# Tuning a nanobody against ribosome hibernation promoting factor

The starting design was a 119-residue nanobody that sat against two helical stretches of ribosome hibernation promoting factor and the neighbouring loops and strands. All structures and binding changes here came from computation on predicted interfaces, and none was measured.

Target sequence: MQIEVHGQNIEVTDALRSYVEEKMTRLGRHGTRGELRVQLRVDKPDHRAEGNLKLPGGDYHADASAQTMYAAIDLLVDKLDRLLIKHKEKLTDHRRGDNPTRDGTFG

Starting nanobody: QVQLQESGGGLVQAGGSLRLSCAASGYNFSDYVMAWYRQAPGKEREFVAAILENGFRLYADSVKGRFTISRDNAKNTVYLQMNSLKPEDTAVYYCAAENDEYPGEEYYWGQGTQVTVSS

Backbone model:
């Protein structure tokens, strides 16, 4: 899982970046390859964390707001984790679906 | 205004241990994310560890399993317990405080304490 962290109107400190990476690294234990772009912003008094998750077979979006940026990131992680679980279930069902199409179309 | 003072640095042999302390004075210590950074000569300052106000701990990969960050809000102090020290850990260690409401806008630094690890 590749993770990018950007601040829209704040500077992303090393602690913030490490927190996002640490929390989002646990998402990678699902074994899914993909890209996660995290956008962080402050719109007083709200702290917003937005995630765009690009996976094989689907793109997903979630956002969360809280009284601190770290709390907003926690909420975002929970939402992304649920999306990844659903995505993996979709991939598992897809793999159990029809066998690869045989060569020899209509003709 | 937050003022930070590090202590506990020194010379230690490889494999040894040191405990760094950072005493904070000023307003609302418990509201800050506390962090340790280090800078070796000729290199950029690098992140070592942080502890959030809720107690969540963060570590750079290079120190995971060897260093432990902790805080004592009653004493306005943050600690870095450094075990299994390596010569590569030689650096000036800086304590930092980040306001958790507006990260990056209020960032305070200590003066640093030298840690030297000999082979």
């Amino acid at each position: 899982m590749q993770i990018e962290v950007h601040g829209q109107n704040i500077e992303v400190t090393d602690a913030l970046r490490s927190y996002v990476e640490e929390k989002m690294t646990r998402l990678g234990r699902h074994g899914t390859r993909g890209e996660l772009r995290v956008q962080l912003r402050v719109d007083k008094p709200d702290h917003r964390a937005e995630g765009n998750l690009k996976l094989p077979g689907g793109d997903y979006h979630a956002d969360a707001s809280a009284q601190t940026m770290y709390a907003a990131i926690d909420l975002l992680v929970d939402k992304l984790d649920r999306l990844l679980i659903k995505h993996k279930e979709k991939l598992t069902d897809h793999r159990r679906g029809d066998n690869p199409t045989r060569d020899g179309t209509f003709g | 205004q937050v003022q930070l003072q590090e202590s506990g640095g020194g010379l230690v042999q490889a494999g040894g241990s040191l405990r760094l302390s950072c005493a904070a004075s000023g307003y609302n210590f418990s509201d800050y994310v506390m962090a340790w950074y280090r800078q070796a000569p000729g290199k950029e300052r690098e992140f070592v560890a942080a502890i959030l106000e809720n107690g969540f701990r963060l570590y750079a990969d290079s120190v995971k399993g060897r260093f432990t960050i902790s805080r004592d809000n009653a004493k306005n102090t943050v600690y870095l317990q450094m075990n299994s020290l390596k010569p590569e850990d030689t650096a000036v260690y800086y304590c930092a405080a980040e306001n958790d409401e507006y990260p990056g806008e209020e960032y305070y630094w200590g003066q640093g304490t030298q840690v030297t690890v000999s082979s």

Numbering runs sequentially along each chain and follows no antibody scheme. The nanobody's framework residues Y37 and F47 met target D14 at the start of a helix, while L52, F56 and L58 in CDR2 gathered around target Y19 further along it. Target Y70, on the other helix, touched V33 in CDR1, L52 in CDR2 and D100 in CDR3. The rest of CDR3 reached target T13, L16, V42 and H47.

Each mutant was made from, and compared with, the best design at that point, called the parent sequence.

## P103V

P103 in CDR3 rested against target L16. With valine there, predicted binding showed a loss relative to the parent sequence. The mutant could not be placed reliably on the target, so its contacts offered no explanation. Proline restricts the backbone and may have helped hold the loop in shape.

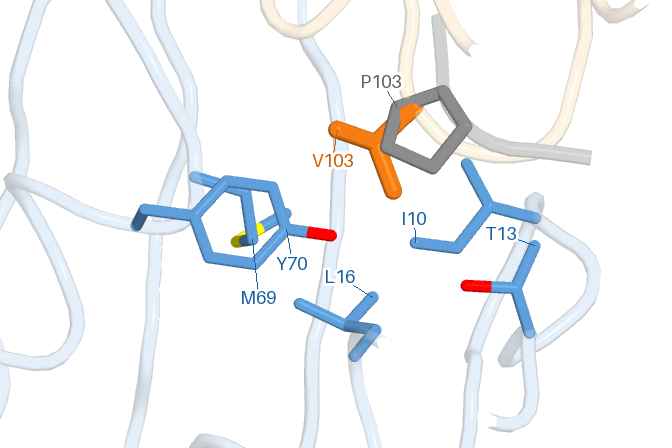
P103V near target I10, T13, L16, M69 and Y70, with the old side chain in gray, the new one in orange and target residues in blue. Dashes in these pictures mark polar contacts in a single prediction; the text counts only contacts that most of the models share.

## F56L

Leucine replaced F56 in CDR2, whose ring lay across target Y19, E22 and K23. The change made the modelled binder less sticky toward the target. No dependable pose emerged, but a smaller, branched side chain would plausibly cover less of this helix face than a flat ring.

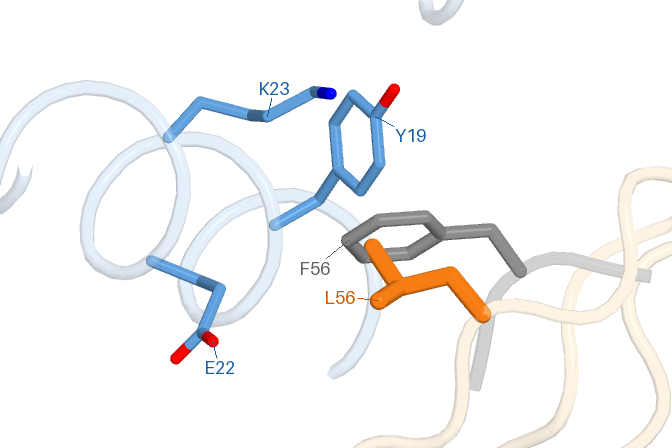
F56L beside target Y19, E22 and K23.

## L52Y

Binder L52, which touched both target Y19 and Y70, became tyrosine. The interface was predicted to bind worse, and its geometry was uncertain. A long, rigid ring probably did not fit where leucine had nestled against the two target tyrosines.

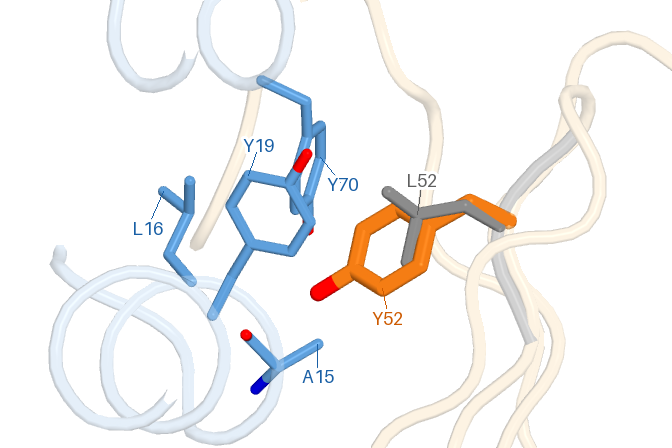
L52Y laid onto the earlier design's pose, with target A15, L16, Y19 and Y70.

## D100Q

D100 in CDR3 sat against target T68 and Y70 and was changed to glutamine. The computed association was far stronger than in the parent sequence, and D100Q was carried forward.

Q100 touched only target Y70, so added contacts did not explain the gain. One possibility is that a longer, neutral amide suited the tyrosine ring better than a short carboxylate, which is costly to pull out of water.

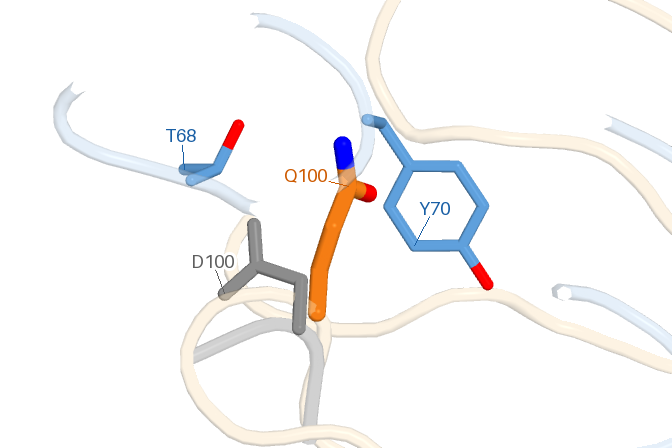
D100Q beside target T68 and Y70.

## G104A

G104 in CDR3, which only grazed target E11 and T13, became alanine. Predicted binding was about level with the parent sequence, so glycine stayed. The new methyl group leaned on target E11, apparently adding too little surface to matter.

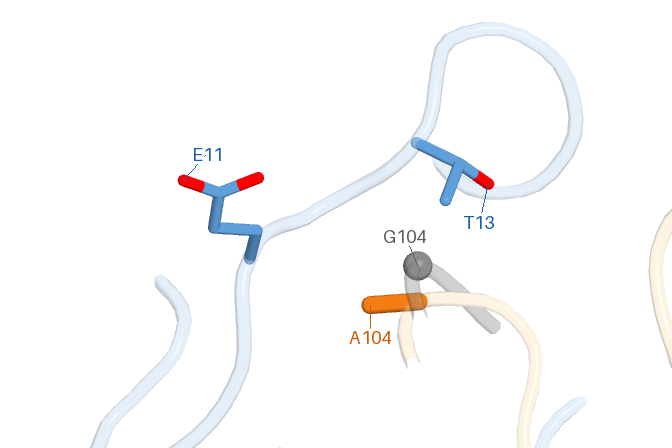
G104A near target E11 and T13.

## V33Y

Tyrosine replaced V33, the CDR1 residue in contact with target Y70. This left the binder far less sticky in the prediction, with no trustworthy bound arrangement. Binder L52 and Q100 already flanked the same target ring, so the much larger side chain probably overcrowded the site.

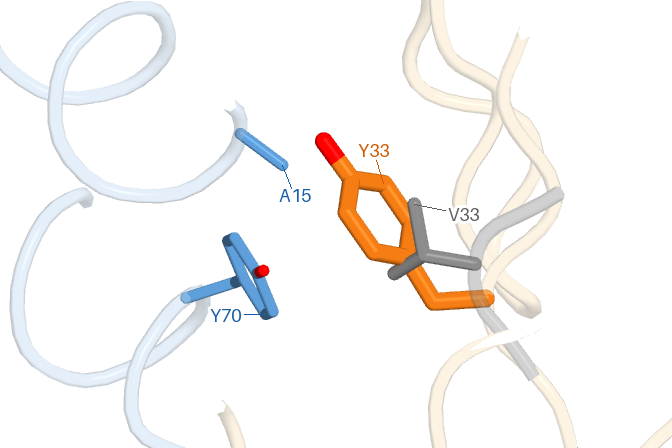
V33Y near target A15 and Y70.

## R57P

R57 in CDR2 had no lasting contact with the target and was changed to proline. The modelled interface bound better, and R57P joined D100Q in the parent sequence.

Proline made no lasting contact either, which suggests an indirect effect. Its ring limits backbone rotation and may have steadied the binder's F56 and L58 on either side, both of which faced the target helix. Removing arginine's charge could also have contributed.

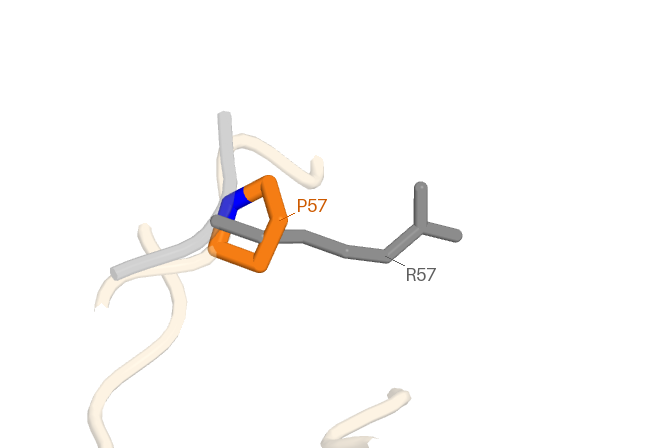
R57P, with no target residue close enough to be drawn.

## F56W

Binder F56, spanning target Y19, E22 and K23, was enlarged to tryptophan. Binding was expected to be weaker than in the parent sequence. W56 kept target Y19 and K23 but lost E22. Taken with the leucine mutant, this suggested that the surface suited a single ring better than either a smaller or a larger group.

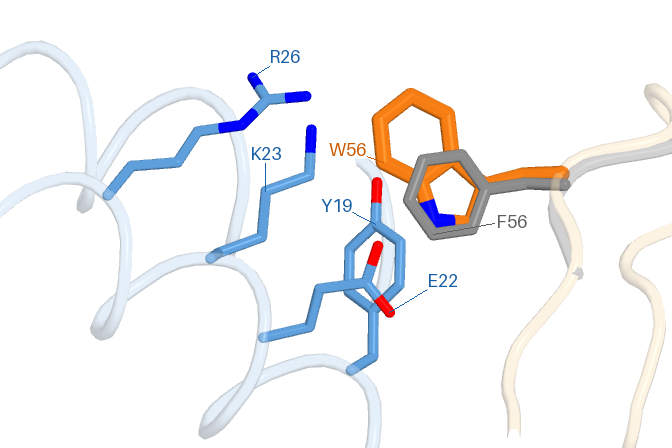
F56W beside target Y19, E22, K23 and R26.

## E101Y

E101 in CDR3, which made a backbone hydrogen bond to target H47, became tyrosine. The result was a predicted gain in binding, and E101Y was kept alongside D100Q and R57P.

Y101 preserved that hydrogen bond and also lay against target Q67 and T68. Other CDR3 contacts shifted: E98 gained a hydrogen bond to target Y70, Q100 reached target T68, and P103 traded target L16 for H47, while Y102 lost its packing against target V42 and H47. The ring likely covered surface that glutamate had left unused, although the resettled loop may have shared in the benefit.

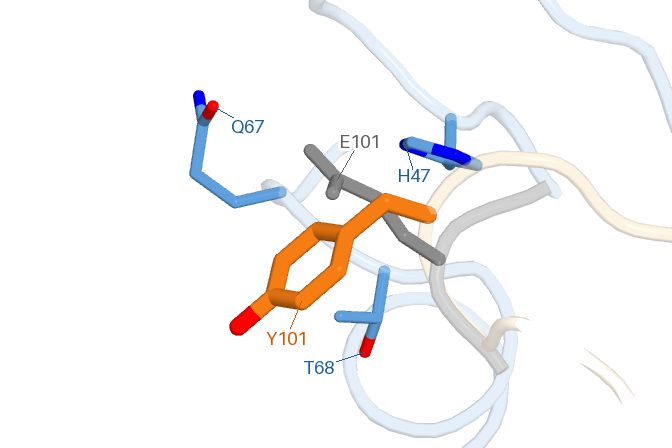
E101Y beside target H47, Q67 and T68.

## L52Y on the updated parent sequence

Binder L52 still bridged target Y19 and Y70 when tyrosine was tried with R57P, D100Q and E101Y in place. The change made the computed binder far less sticky, and its position on the target was unresolved. The changes elsewhere had apparently opened no room for a ring here.

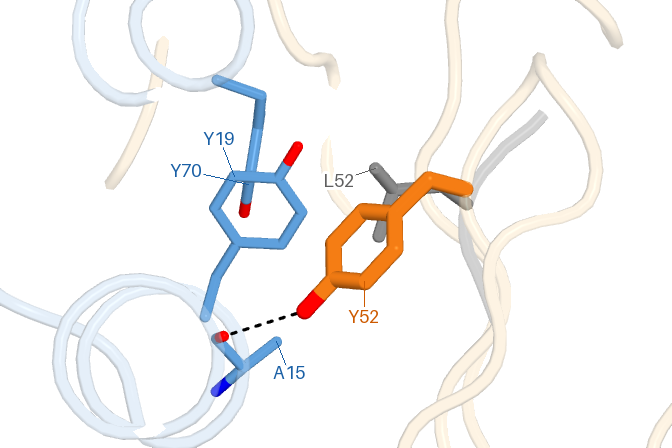
L52Y near target A15, Y19 and Y70.

## L58F

L58 in CDR2 lay along the target helix, touching A15, S18, Y19 and E22. With phenylalanine in its place, the interface was predicted to bind worse.

F58 lost target E22 and kept the others. Binder F47 picked up target A15 and binder Y107 picked up target T13, but binder Y37 lost its hydrogen bond to target D14, and binder Q100 came away from target Y70. The extra bulk seems to have shifted how the whole nanobody sat.

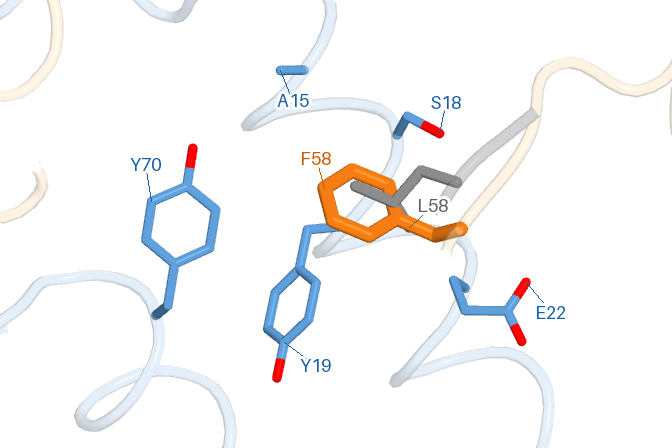
L58F among target A15, S18, Y19, E22 and Y70.

## F56Y

Tyrosine added a hydroxyl to binder F56, the ring over target Y19, E22 and K23. Modelled binding was about as strong as in the parent sequence, which kept phenylalanine. Y56 held the same contacts, though binder Y101 lost touch with target Q67. The shared ring shape was probably what counted.

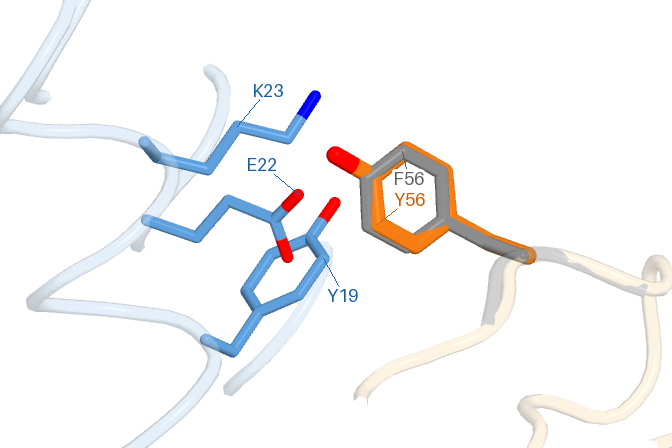
F56Y beside target Y19, E22 and K23.

## E105K

E105 in CDR3 formed a salt bridge with target K44, and lysine reversed its charge. The prediction was near parity with the parent sequence, so glutamate stayed. K105 found no stable partner on the target. The bridge was probably worth little, as is common when water competes for both charges.

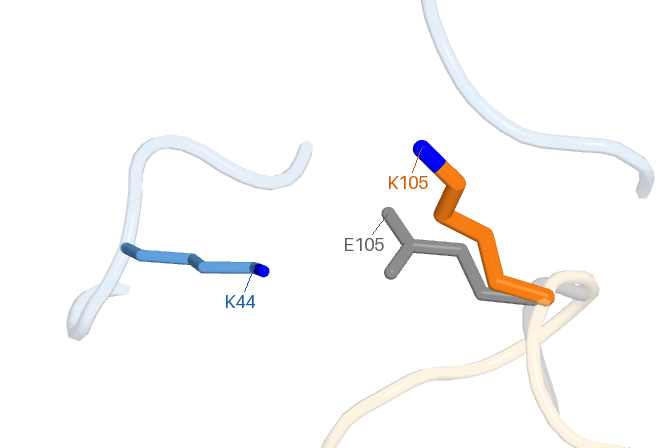
E105K near target K44.

## L52I

Binder L52, against target Y19 and Y70, was swapped for its isomer isoleucine. This left the binder about equally sticky in the model, and leucine was retained. I52 touched both tyrosines. Given the L52Y results, the position appeared to need a compact hydrophobic group, with some freedom in its branching.

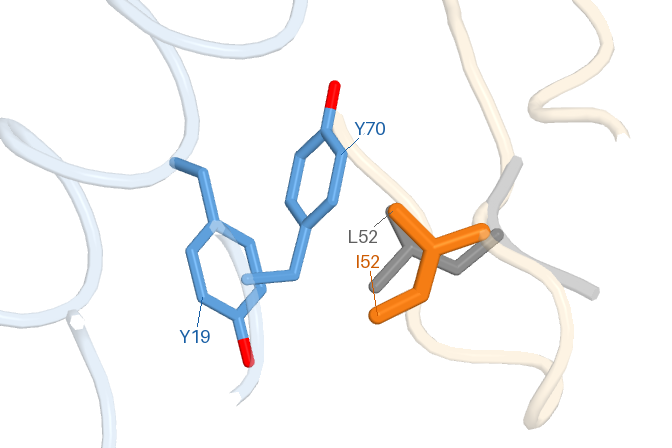
L52I beside target Y19 and Y70.

## Q100S

Binder Q100, by now touching both target T68 and Y70, was shortened to serine. The computed interface bound worse. S100 kept target T68 but no longer reached Y70. Since serine is also neutral, lack of charge alone seemed insufficient, and glutamine's length probably mattered.

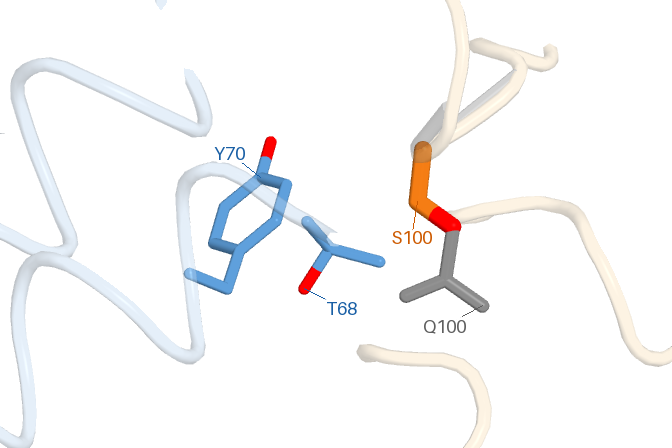
Q100S beside target T68 and Y70.

## L58I

Isoleucine replaced binder L58, which contacted target A15, S18, Y19 and E22. The predicted hold on the target was far weaker than in the parent sequence. I58 kept only target S18 and Y19. Branching nearer the backbone likely stopped it from spanning the helix face, so the swap tolerated at binder position 52 was costly here.

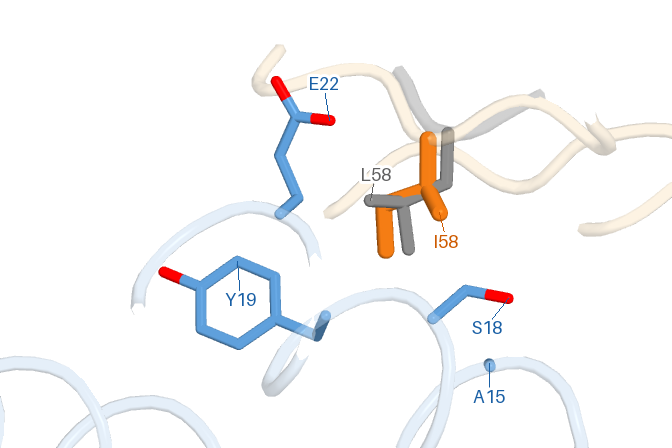
L58I beside target A15, S18, Y19 and E22.

## Y59F

Y59 in CDR2 lightly brushed target S18, and phenylalanine removed its hydroxyl. Predicted binding roughly matched the parent sequence, so tyrosine stayed. F59 made the same marginal contact, suggesting that the hydroxyl contributed little to the interface.

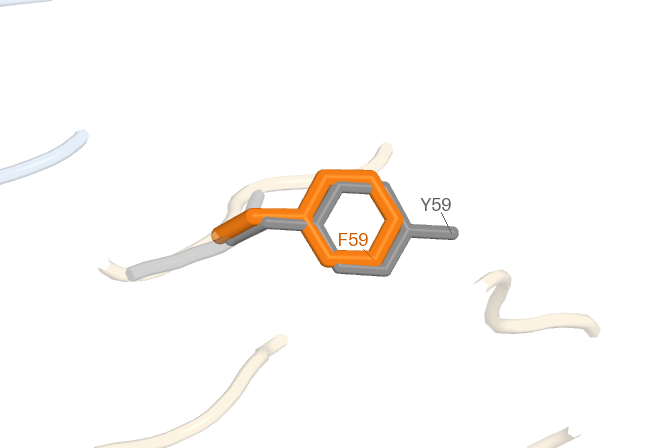
Y59F, with no target residue near enough to be drawn.

## The final design: R57P, D100Q and E101Y

The best design overall carried these three changes and was predicted to bind far better than the start, with a confidently modelled interface.

Final nanobody: QVQLQESGGGLVQAGGSLRLSCAASGYNFSDYVMAWYRQAPGKEREFVAAILENGFPLYADSVKGRFTISRDNAKNTVYLQMNSLKPEDTAVYYCAAENQYYPGEEYYWGQGTQVTVSS

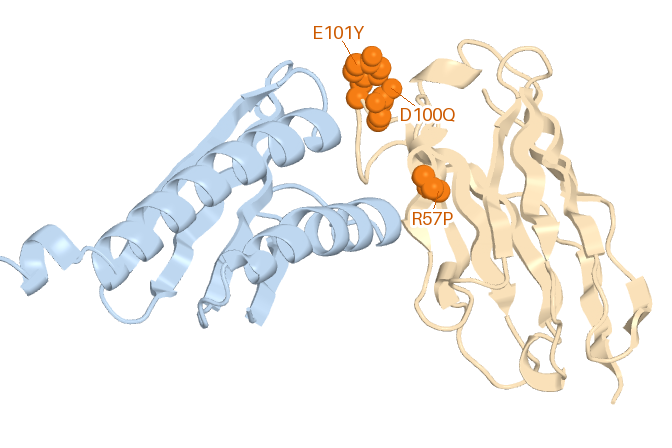
The whole final complex, with the target in pale blue, the binder in pale orange and the side chains changed by R57P, D100Q and E101Y as orange spheres.

## What this target wants from a binder

The predictions favored a closely fitted hydrophobic patch around target Y19 and Y70. On the binder, that meant a small residue such as valine at 33, leucine or isoleucine at 52, phenylalanine or tyrosine at 56, and leucine at 58. Proline was preferred at 57 and 103, possibly for loop shape. Framework Y37 and F47 met target D14, and binder E98 hydrogen bonded to target T13 and Y70, but these positions were never varied.

Near target Q67, T68 and Y70, the predictions favored neutral CDR3 side chains with some reach, glutamine at 100 and tyrosine at 101, over the original acids. The changes tried at binder 59, 104 and 105 made little difference, even when a salt bridge was lost.

By the same predictions, the binder should avoid tyrosine at 33 or 52, leucine or tryptophan at 56, phenylalanine or isoleucine at 58, aspartate or serine at 100, and valine at 103. Around the two target tyrosines, matching the shape appeared to matter more than adding hydrophobic bulk.